Researcher: The target is CST complex subunit CTC1, from Gammaproteobacteria.

Target sequence: MYVADYIGLALIQDMTDKCLPQSEVLVKGKKTGVRVEGKVLEGVVCVYSHCYLLFLSHDCIFEETLTLALADLDKNILLESLWIGQVYQTDIFTGLRICDDKILFEFLAEKTWVLQVLQTARIRFPISLNALIHRGFQFKSYLQLEH

Starting binder sequence: MIRRLLFAIYRAQRKAFLKILAKLAEFIESDDVDEDDIDKVIEDAVEIFREWAEEYEYDRETAKQKERRFREDMREILEELREEKEEAERR

Computed backbone of the complex, before any changes:
């Protein structure tokens, strides 16, 4: 697992009153067809061969949230997406680091988040008891996230 | 502006998911379910997903990809639930 520097974004559509910013993932400048929700690439971790975790924000100073997007960039598919945030709370993503098999970062009032990426998805109800975590409309989850 | 949009999306998604959970609960309580029963639950769940996606999924190709994935996941879940029901009945 390592922080990758050859992944980029190309903005497809900026925010509208009905739509969050949308970008295409680039590998060494080449389009992948993988569409992610976000405008600013805050960090990238290569988790497993072909599997990348992207951290994205929306360039919204007072209402910033964080999107986590897991993609298989060999098959060019988005495996999972979730976002972290709460009404009237905003912060800056910092401190991205890898400790053993876990990914750590700071977001939202200096909370330290601990993330683990499963190789095999687990069935998870997309209703989260943690009010800060908002999962996508899918039953399978690779992303285990806590603070 | 972002907070209002995200809050609307989250609330709608939660409502849709609770409807799907109700369908799964009915399936769990049913006796002697077969492939036609599984297909019916899947189509009901996919319709709920489509209604949500029409409102909140910005790209039609992405929505189609997510729908295919959702359908596959629903079938896998329902097949596993059927196997568990059959195993419990053999007790």

Modeller: Every structure and outcome here comes from prediction, with no binding measured.

Researcher: With Gln13Val and Ile77Trp, does the binder attach better?

Modeller: No, it is predicted to attach less well, so the starting design stays. In the first helix, Gln13 hydrogen-bonds to the target's Arg135 backbone and touches Phe137; in the third, Ile77 meets the target's Ile123 and Phe139. Valine cannot form that side-chain bond, and tryptophan may be too bulky, but the variant's placement is too uncertain to tell.

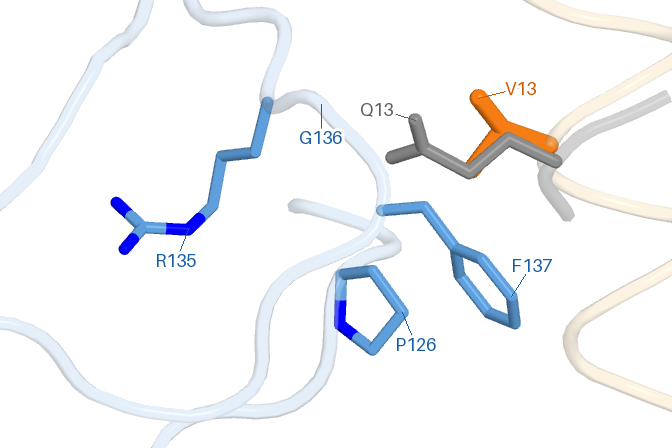
Gln13Val near target Pro126, Arg135, Gly136 and Phe137, with the old side chain gray, the new one orange and target residues blue. In every panel, a dashed line is a polar contact in that particular model; the discussion ignores those that don't recur across predictions.

Researcher: Does Leu21Arg with Phe49Tyr retain, exceed or fall short of the starting design's binding?

Modeller: It falls short in the prediction and is dropped. Leu21 rests against the target's Phe125, and Phe49, in the second helix, against its Phe137. Adding charge and a hydroxyl to these greasy contacts could be costly, though again no reliable pose emerges.

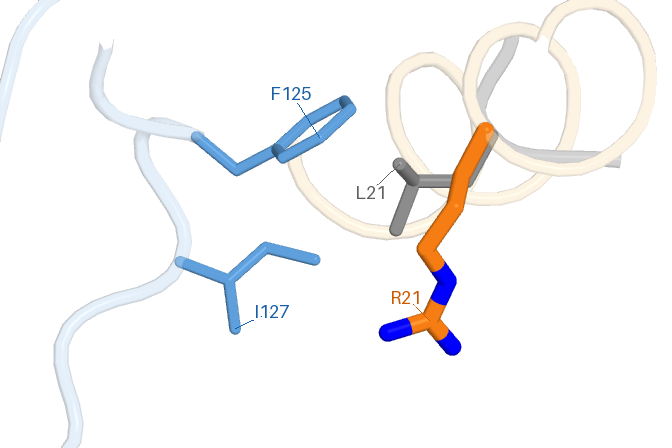
Leu21Arg near target Phe125 and Ile127.

Researcher: Would Leu6Lys with Tyr10Asp, both in the first helix, loosen the binder's grip?

Modeller: No, its predicted grip tightens, making this the best design so far. Leu6 touches the target's Leu20, Thr65 and Trp83. Lysine keeps the Leu20 and Trp83 contacts, adds a salt bridge to Glu37, and hydrogen-bonds to His58, Thr65 and Thr67. Its carbon stem and charged tip seem suited to this partly greasy, partly polar site. Asp10 meets the target's His134 as tyrosine did, and its share of the gain is unknown.

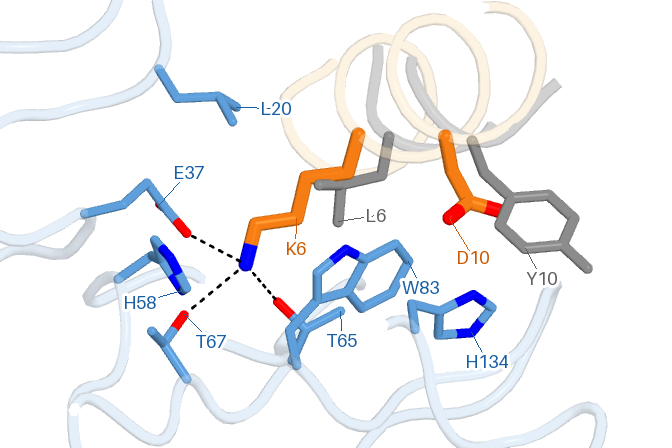
Leu6Lys and Tyr10Asp with target Leu20, Glu37, His58, Thr65, Thr67, Trp83 and His134.

Researcher: Is the variant with Leu5Val, Phe7Leu and Ala16Pro a downgrade?

Modeller: Yes, a large predicted downgrade, and it is discarded. Leu5 reaches the target's Met15, Lys18, Cys19 and Leu20, while valine reaches only Leu20. Phe7 spans the target's Trp83, Gln86, Val87 and His134, while leucine keeps only Trp83. Pro16 still touches the target's Phe137, but lacks a backbone NH and may distort the first helix. Any of these could contribute.

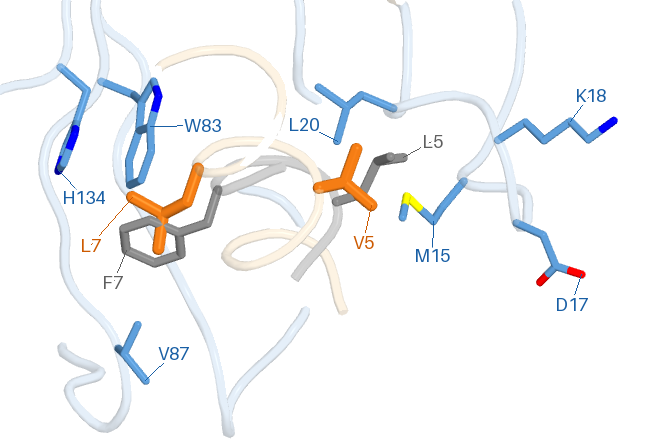
Phe7Leu and Leu5Val with target Met15, Lys18, Leu20, Trp83, Val87 and His134.

Researcher: Does Trp52Met, in the second helix, improve attachment?

Modeller: No, modelled attachment weakens, so Trp52 stays. Both side chains touch the target's Phe137, but the binder shifts, and its Ile2 loses the target's Pro21 and His58. The broad, rigid ring may seat the binder better than flexible methionine does.

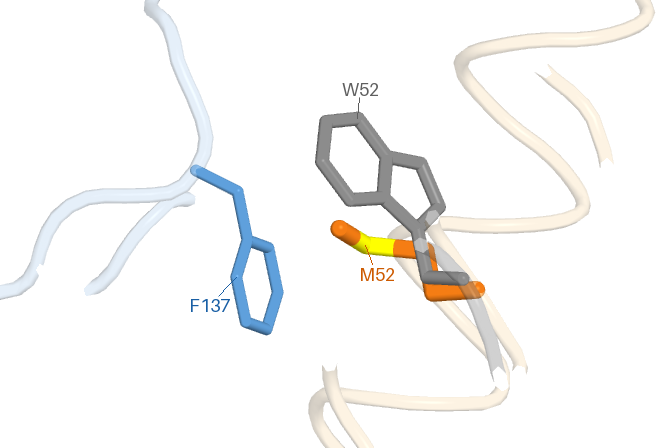
Trp52Met beside target Phe137.

Researcher: How does Tyr58Val compare with the best design so far?

Modeller: It retains about the same predicted binding and is not adopted. This loop tyrosine touches the target's Lys18 and Cys19 and hydrogen-bonds to the Lys18 backbone. Valine keeps only Cys19, suggesting that the ring and its bond add little.

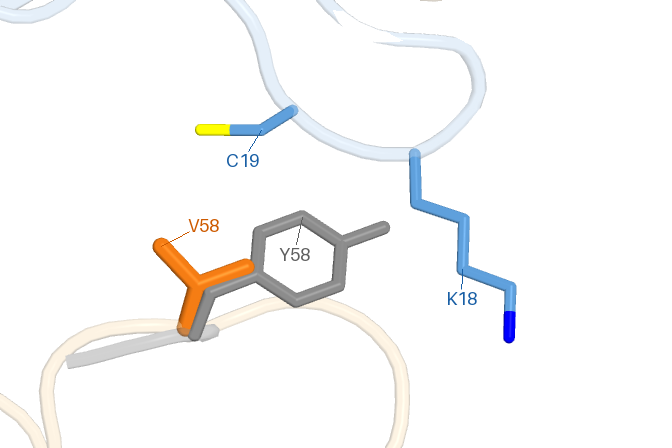
Tyr58Val beside target Lys18 and Cys19.

Researcher: Would Ile2Trp, Arg3Tyr and Leu5Tyr together cost any grip?

Modeller: Yes, the modelled grip loosens, and none is kept. Trp2 gains the target's Thr16 and Cys19 but gives up Pro21, His58 and a backbone bond to Glu63. Tyr3 loses arginine's hydrogen bonds to the target's Glu63, Gln86 and Gln89, and Tyr5 touches only its Lys18. The binder's Lys6 also loses bonds to the target's His58 and Thr67, so these rings may collectively crowd the start of the helix.

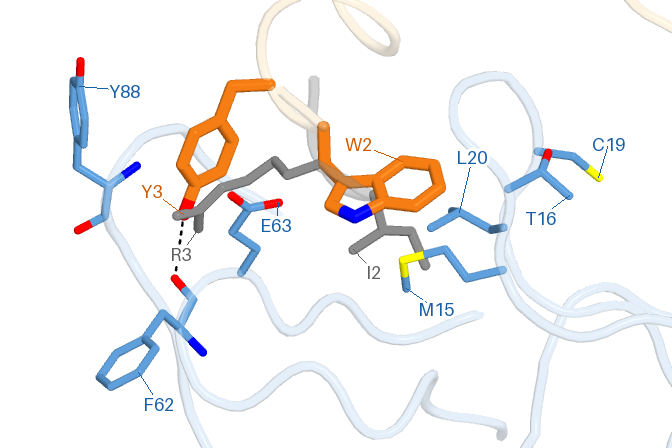
Arg3Tyr and Ile2Trp with target Met15, Thr16, Cys19, Leu20, Glu63 and Tyr88.

Researcher: Should Ile2Met with Gln13Val and Asp73Gln count as a step down?

Modeller: Yes, it is a predicted step down and is set aside. Met2 trades the target's Leu20 and Pro21 for Cys60 and Glu64. Gln73 keeps aspartate's contact with the target's Lys140, adding Gln138 and a bond to the Phe139 backbone. Val13 forfeits glutamine's bonds to the target backbone at Arg135, Gly136 and Phe137. That is a plausible cost, though Gln13Val is never tested alone.

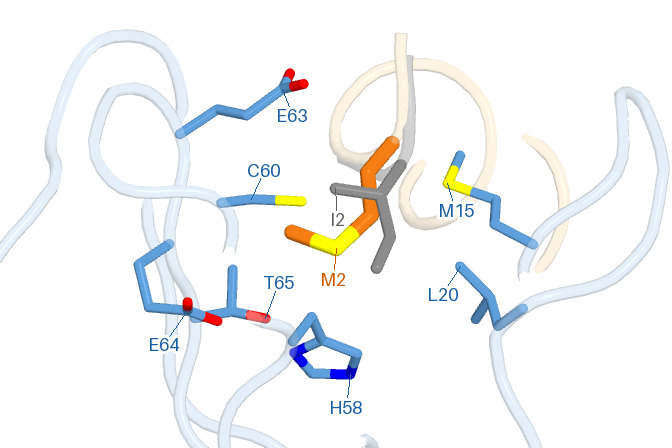
Ile2Met among target Met15, Leu20, His58, Cys60, Glu63 and Glu64.

Researcher: Does the binder attach better after Ile2Pro and Phe17Thr?

Modeller: Yes, it is predicted to, and this becomes the best design so far. Pro2 touches just the target's Met15 and Cys60, losing isoleucine's backbone bond to Glu63. Thr17 keeps the target's Pro126 and exchanges Phe137, Gln138 and Phe139 for Ile127, while the binder's Gln13 gains a bond to the Pro126 backbone. Proline often suits a helix's first turn, and threonine may allow closer approach, but the contacts alone don't explain the gain.

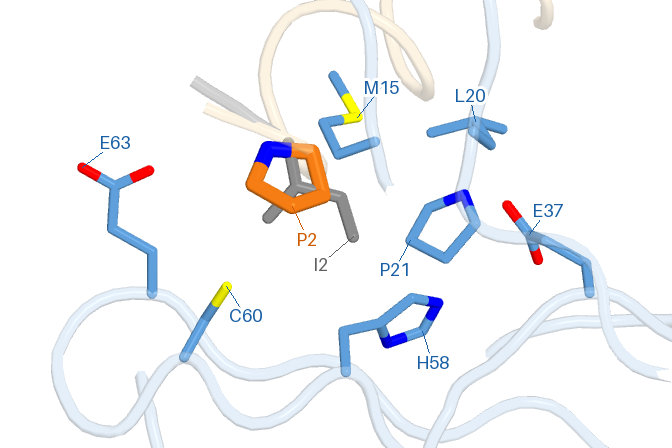
Ile2Pro near target Met15, Leu20, Pro21, His58, Cys60 and Glu63.

Researcher: Does Ile20Val, in the first helix, exceed that design's binding, retain it or fall short?

Modeller: It retains it in the prediction, and Ile20 stays. Isoleucine touches the target's Phe137 and Phe139; valine, a carbon smaller, reaches only Phe139. Other binder residues also cover Phe137, which may cushion the loss.

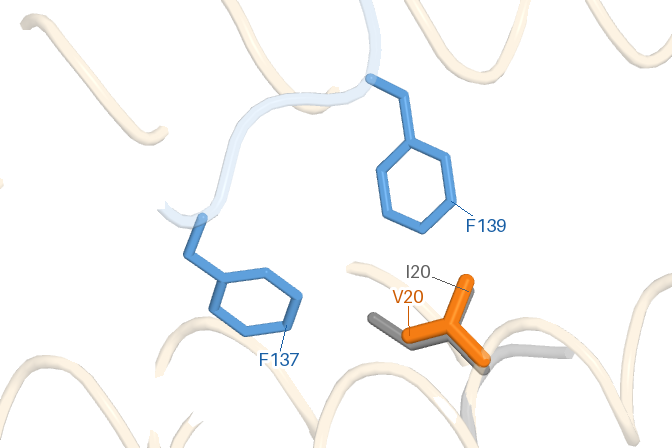
Ile20Val beside target Phe137 and Phe139.

Researcher: Would the binder lose grip with Lys6Asn, Phe70Gly and Glu76Leu?

Modeller: Yes, its computed grip slackens, so the variant is dropped. Short, neutral Asn6 still bonds to the target's Thr65 but loses the Glu37 salt bridge and the bonds to His58 and Thr67. In the third helix, Gly70 abandons the target's Phe139 and may weaken the helix itself. Leu76 swaps a salt bridge with the target's Lys140 for contact with Ile123. These costs can't be separated.

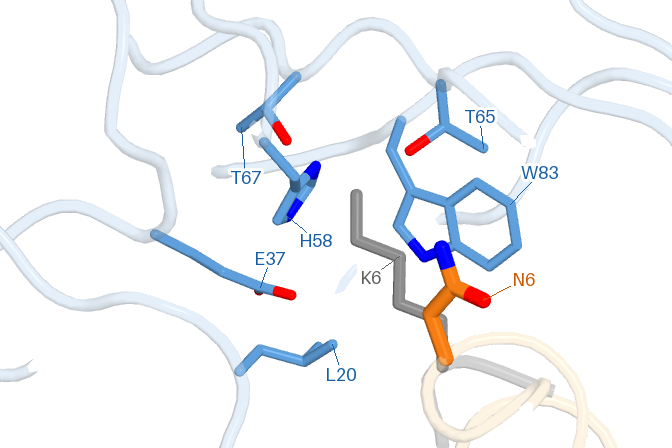
Lys6Asn among target Leu20, Glu37, His58, Thr65, Thr67 and Trp83.

Researcher: Is Phe7Arg with Tyr58Pro a downgrade?

Modeller: No, it is predicted to be a lateral move, and the best design so far stands. Arg7 keeps the target's Val87 but loses Trp83, Gln86 and His134. Pro58 trades the target's Lys18 for Gln22 and keeps Cys19. Neither ring seems essential, which hints that the large drop in the Phe7Leu variant involves its other mutations.

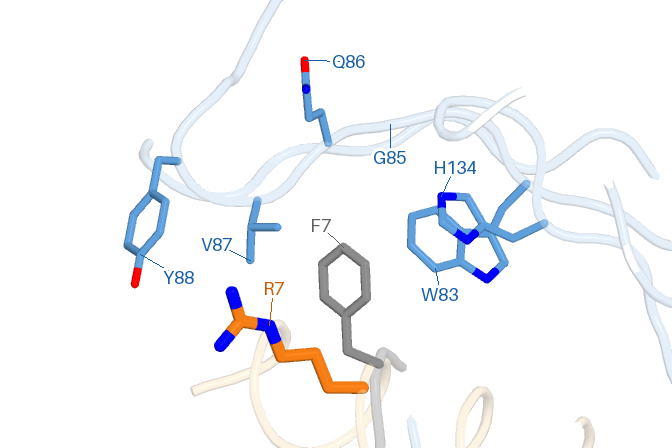
Phe7Arg near target Trp83, Gln86, Val87 and His134.

Researcher: Does Asp73Pro, in the third helix, make the binder attach better?

Modeller: Yes, predicted attachment improves, and it is carried forward. Aspartate touches only the target's Lys140, whereas proline also meets Phe139. Farther away, the binder's Glu57 gains backbone hydrogen bonds with the target's Gln13 and Lys18, though other contacts lapse. Proline usually strains a helix, but here its nonpolar ring may suit Phe139, or a slight bend may reseat the binder.

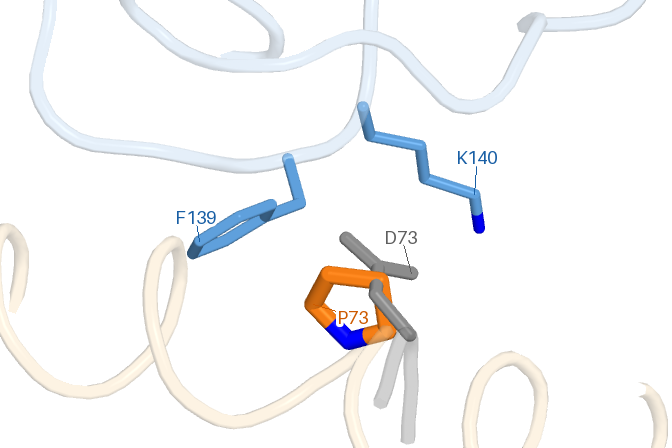
Asp73Pro beside target Phe139 and Lys140.

Researcher: Where do Arg3Leu, Glu61Arg and Lys66Asn together leave binding?

Modeller: It falls short of the best design so far in the prediction, so they are not kept. Leu3 holds the target's Glu63 and Val87 and gains Trp83, but loses Thr65, Tyr88 and arginine's bond to the Gln89 backbone. In the third helix, Glu61 touches the target's Arg35, while Arg61 finds no stable partner, perhaps because like charges repel. Neither residue at binder position 66 makes lasting contact.

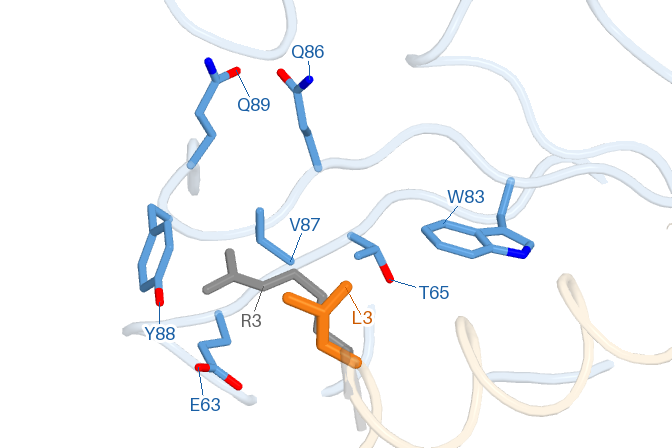
Arg3Leu with target Glu63, Thr65, Trp83, Val87, Tyr88 and Gln89.

Researcher: Would Arg3Leu alone loosen the grip?

Modeller: No, the predicted grip stays about the same, and Arg3 remains. Leucine again touches the target's Glu63, Trp83 and Val87, so nonpolar contact may offset the lost hydrogen bond. The previous drop therefore seems to require Glu61Arg, Lys66Asn or some combination of the mutations.

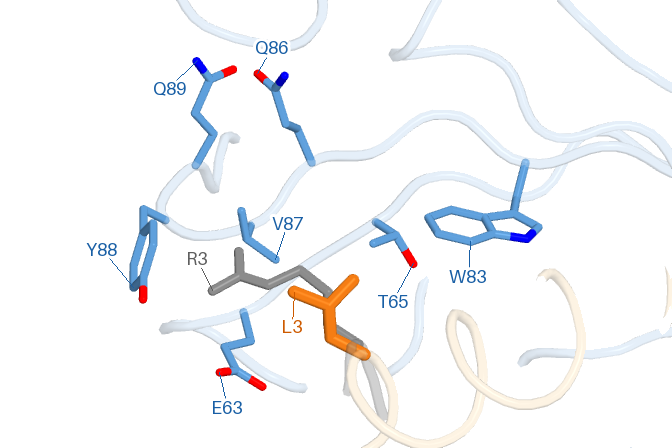
Arg3Leu near target Glu63, Thr65, Trp83, Val87, Tyr88 and Gln89.

Researcher: Is the variant with Leu24Phe, Glu61Arg and Met74Ile a downgrade?

Modeller: No, a predicted upgrade, and it becomes the best design so far. In the first helix, Leu24 has no lasting contact, but phenylalanine reaches the target's Phe139, which Ile74 touches as methionine did. Arg61 leaves the target's Arg35 and now hydrogen-bonds to the backbone at Gly33 and Asn76, so its effect may depend on the accompanying mutations. Both the added ring and these bonds could help, but neither is isolated.

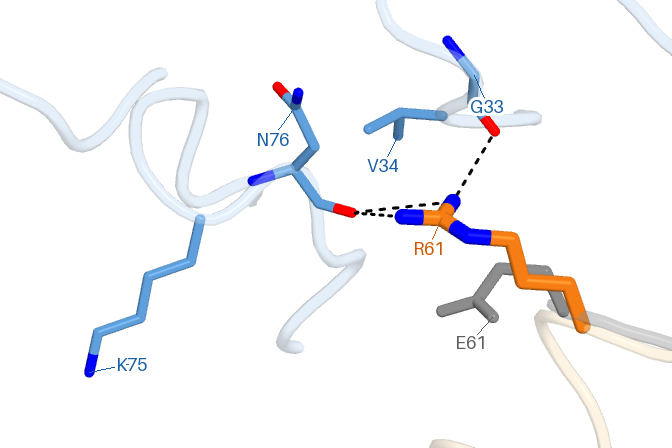
Glu61Arg near target Gly33, Val34, Lys75 and Asn76, with the old binder laid onto the new pose.

Researcher: Do Leu5Phe and Ala45Ser improve attachment?

Modeller: No, predicted attachment weakens, and both are dropped. Phe5 keeps the target's Met15, Cys19 and Leu20 and swaps Lys18 for Asp17, while the binder's Ile9 loses the target's Leu20. The ring may fit less neatly than leucine. Position 45, in the second helix, makes no steady contact either way, though serine could destabilize that helix.

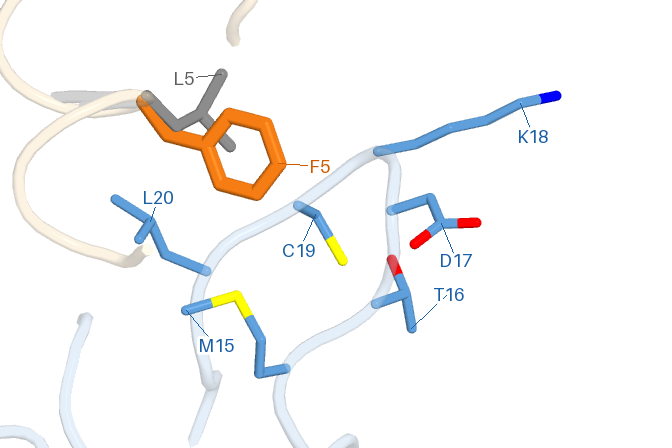
Leu5Phe among target Met15, Asp17, Lys18, Cys19 and Leu20.

Researcher: Which design is best overall?

Modeller: The one carrying Ile2Pro, Leu6Lys, Tyr10Asp, Phe17Thr, Leu24Phe, Glu61Arg, Asp73Pro and Met74Ile. It is predicted to bind far better than the start, with a confidently modelled interface.

Final binder sequence: MPRRLKFAIDRAQRKATLKILAKFAEFIESDDVDEDDIDKVIEDAVEIFREWAEEYEYDRRTAKQKERRFREPIREILEELREEKEEAERR

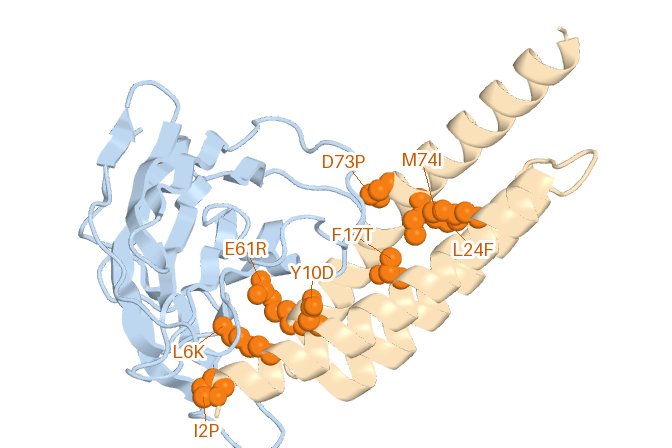
The final complex, with the target pale blue, the binder pale orange and side chains that differ from the start as orange spheres.

Researcher: What does this target want from a binder?

Modeller: The predictions favor nonpolar cover over the target's Phe125, Phe137 and Phe139, supplied by the binder's Leu21, Phe24, Phe49, Trp52, Phe70, Pro73, Ile74 and Ile77. Trp52 and Pro73 have the clearest support, since each position is tested alone. Beside that patch, they favor glutamine at binder position 13 to bond with the target backbone, and a small side chain at 17.

At the start of the first helix, they favor Pro2, a medium-sized Leu5 against the target's Met15 and Leu20, and a long, positive Lys6 reaching the target's Glu37 and nearby polar residues. Much of this evidence comes from grouped mutations. Binder positions 3, 7, 20 and 58 tolerate some change, while Arg61 appears to depend on context.

The predictions caution against crowding positions 2, 3 and 5 with rings, placing proline at 16, shortening the polar side chains at 6 and 13, and stripping nonpolar bulk from, or adding charge to, the surface facing the target's phenylalanines.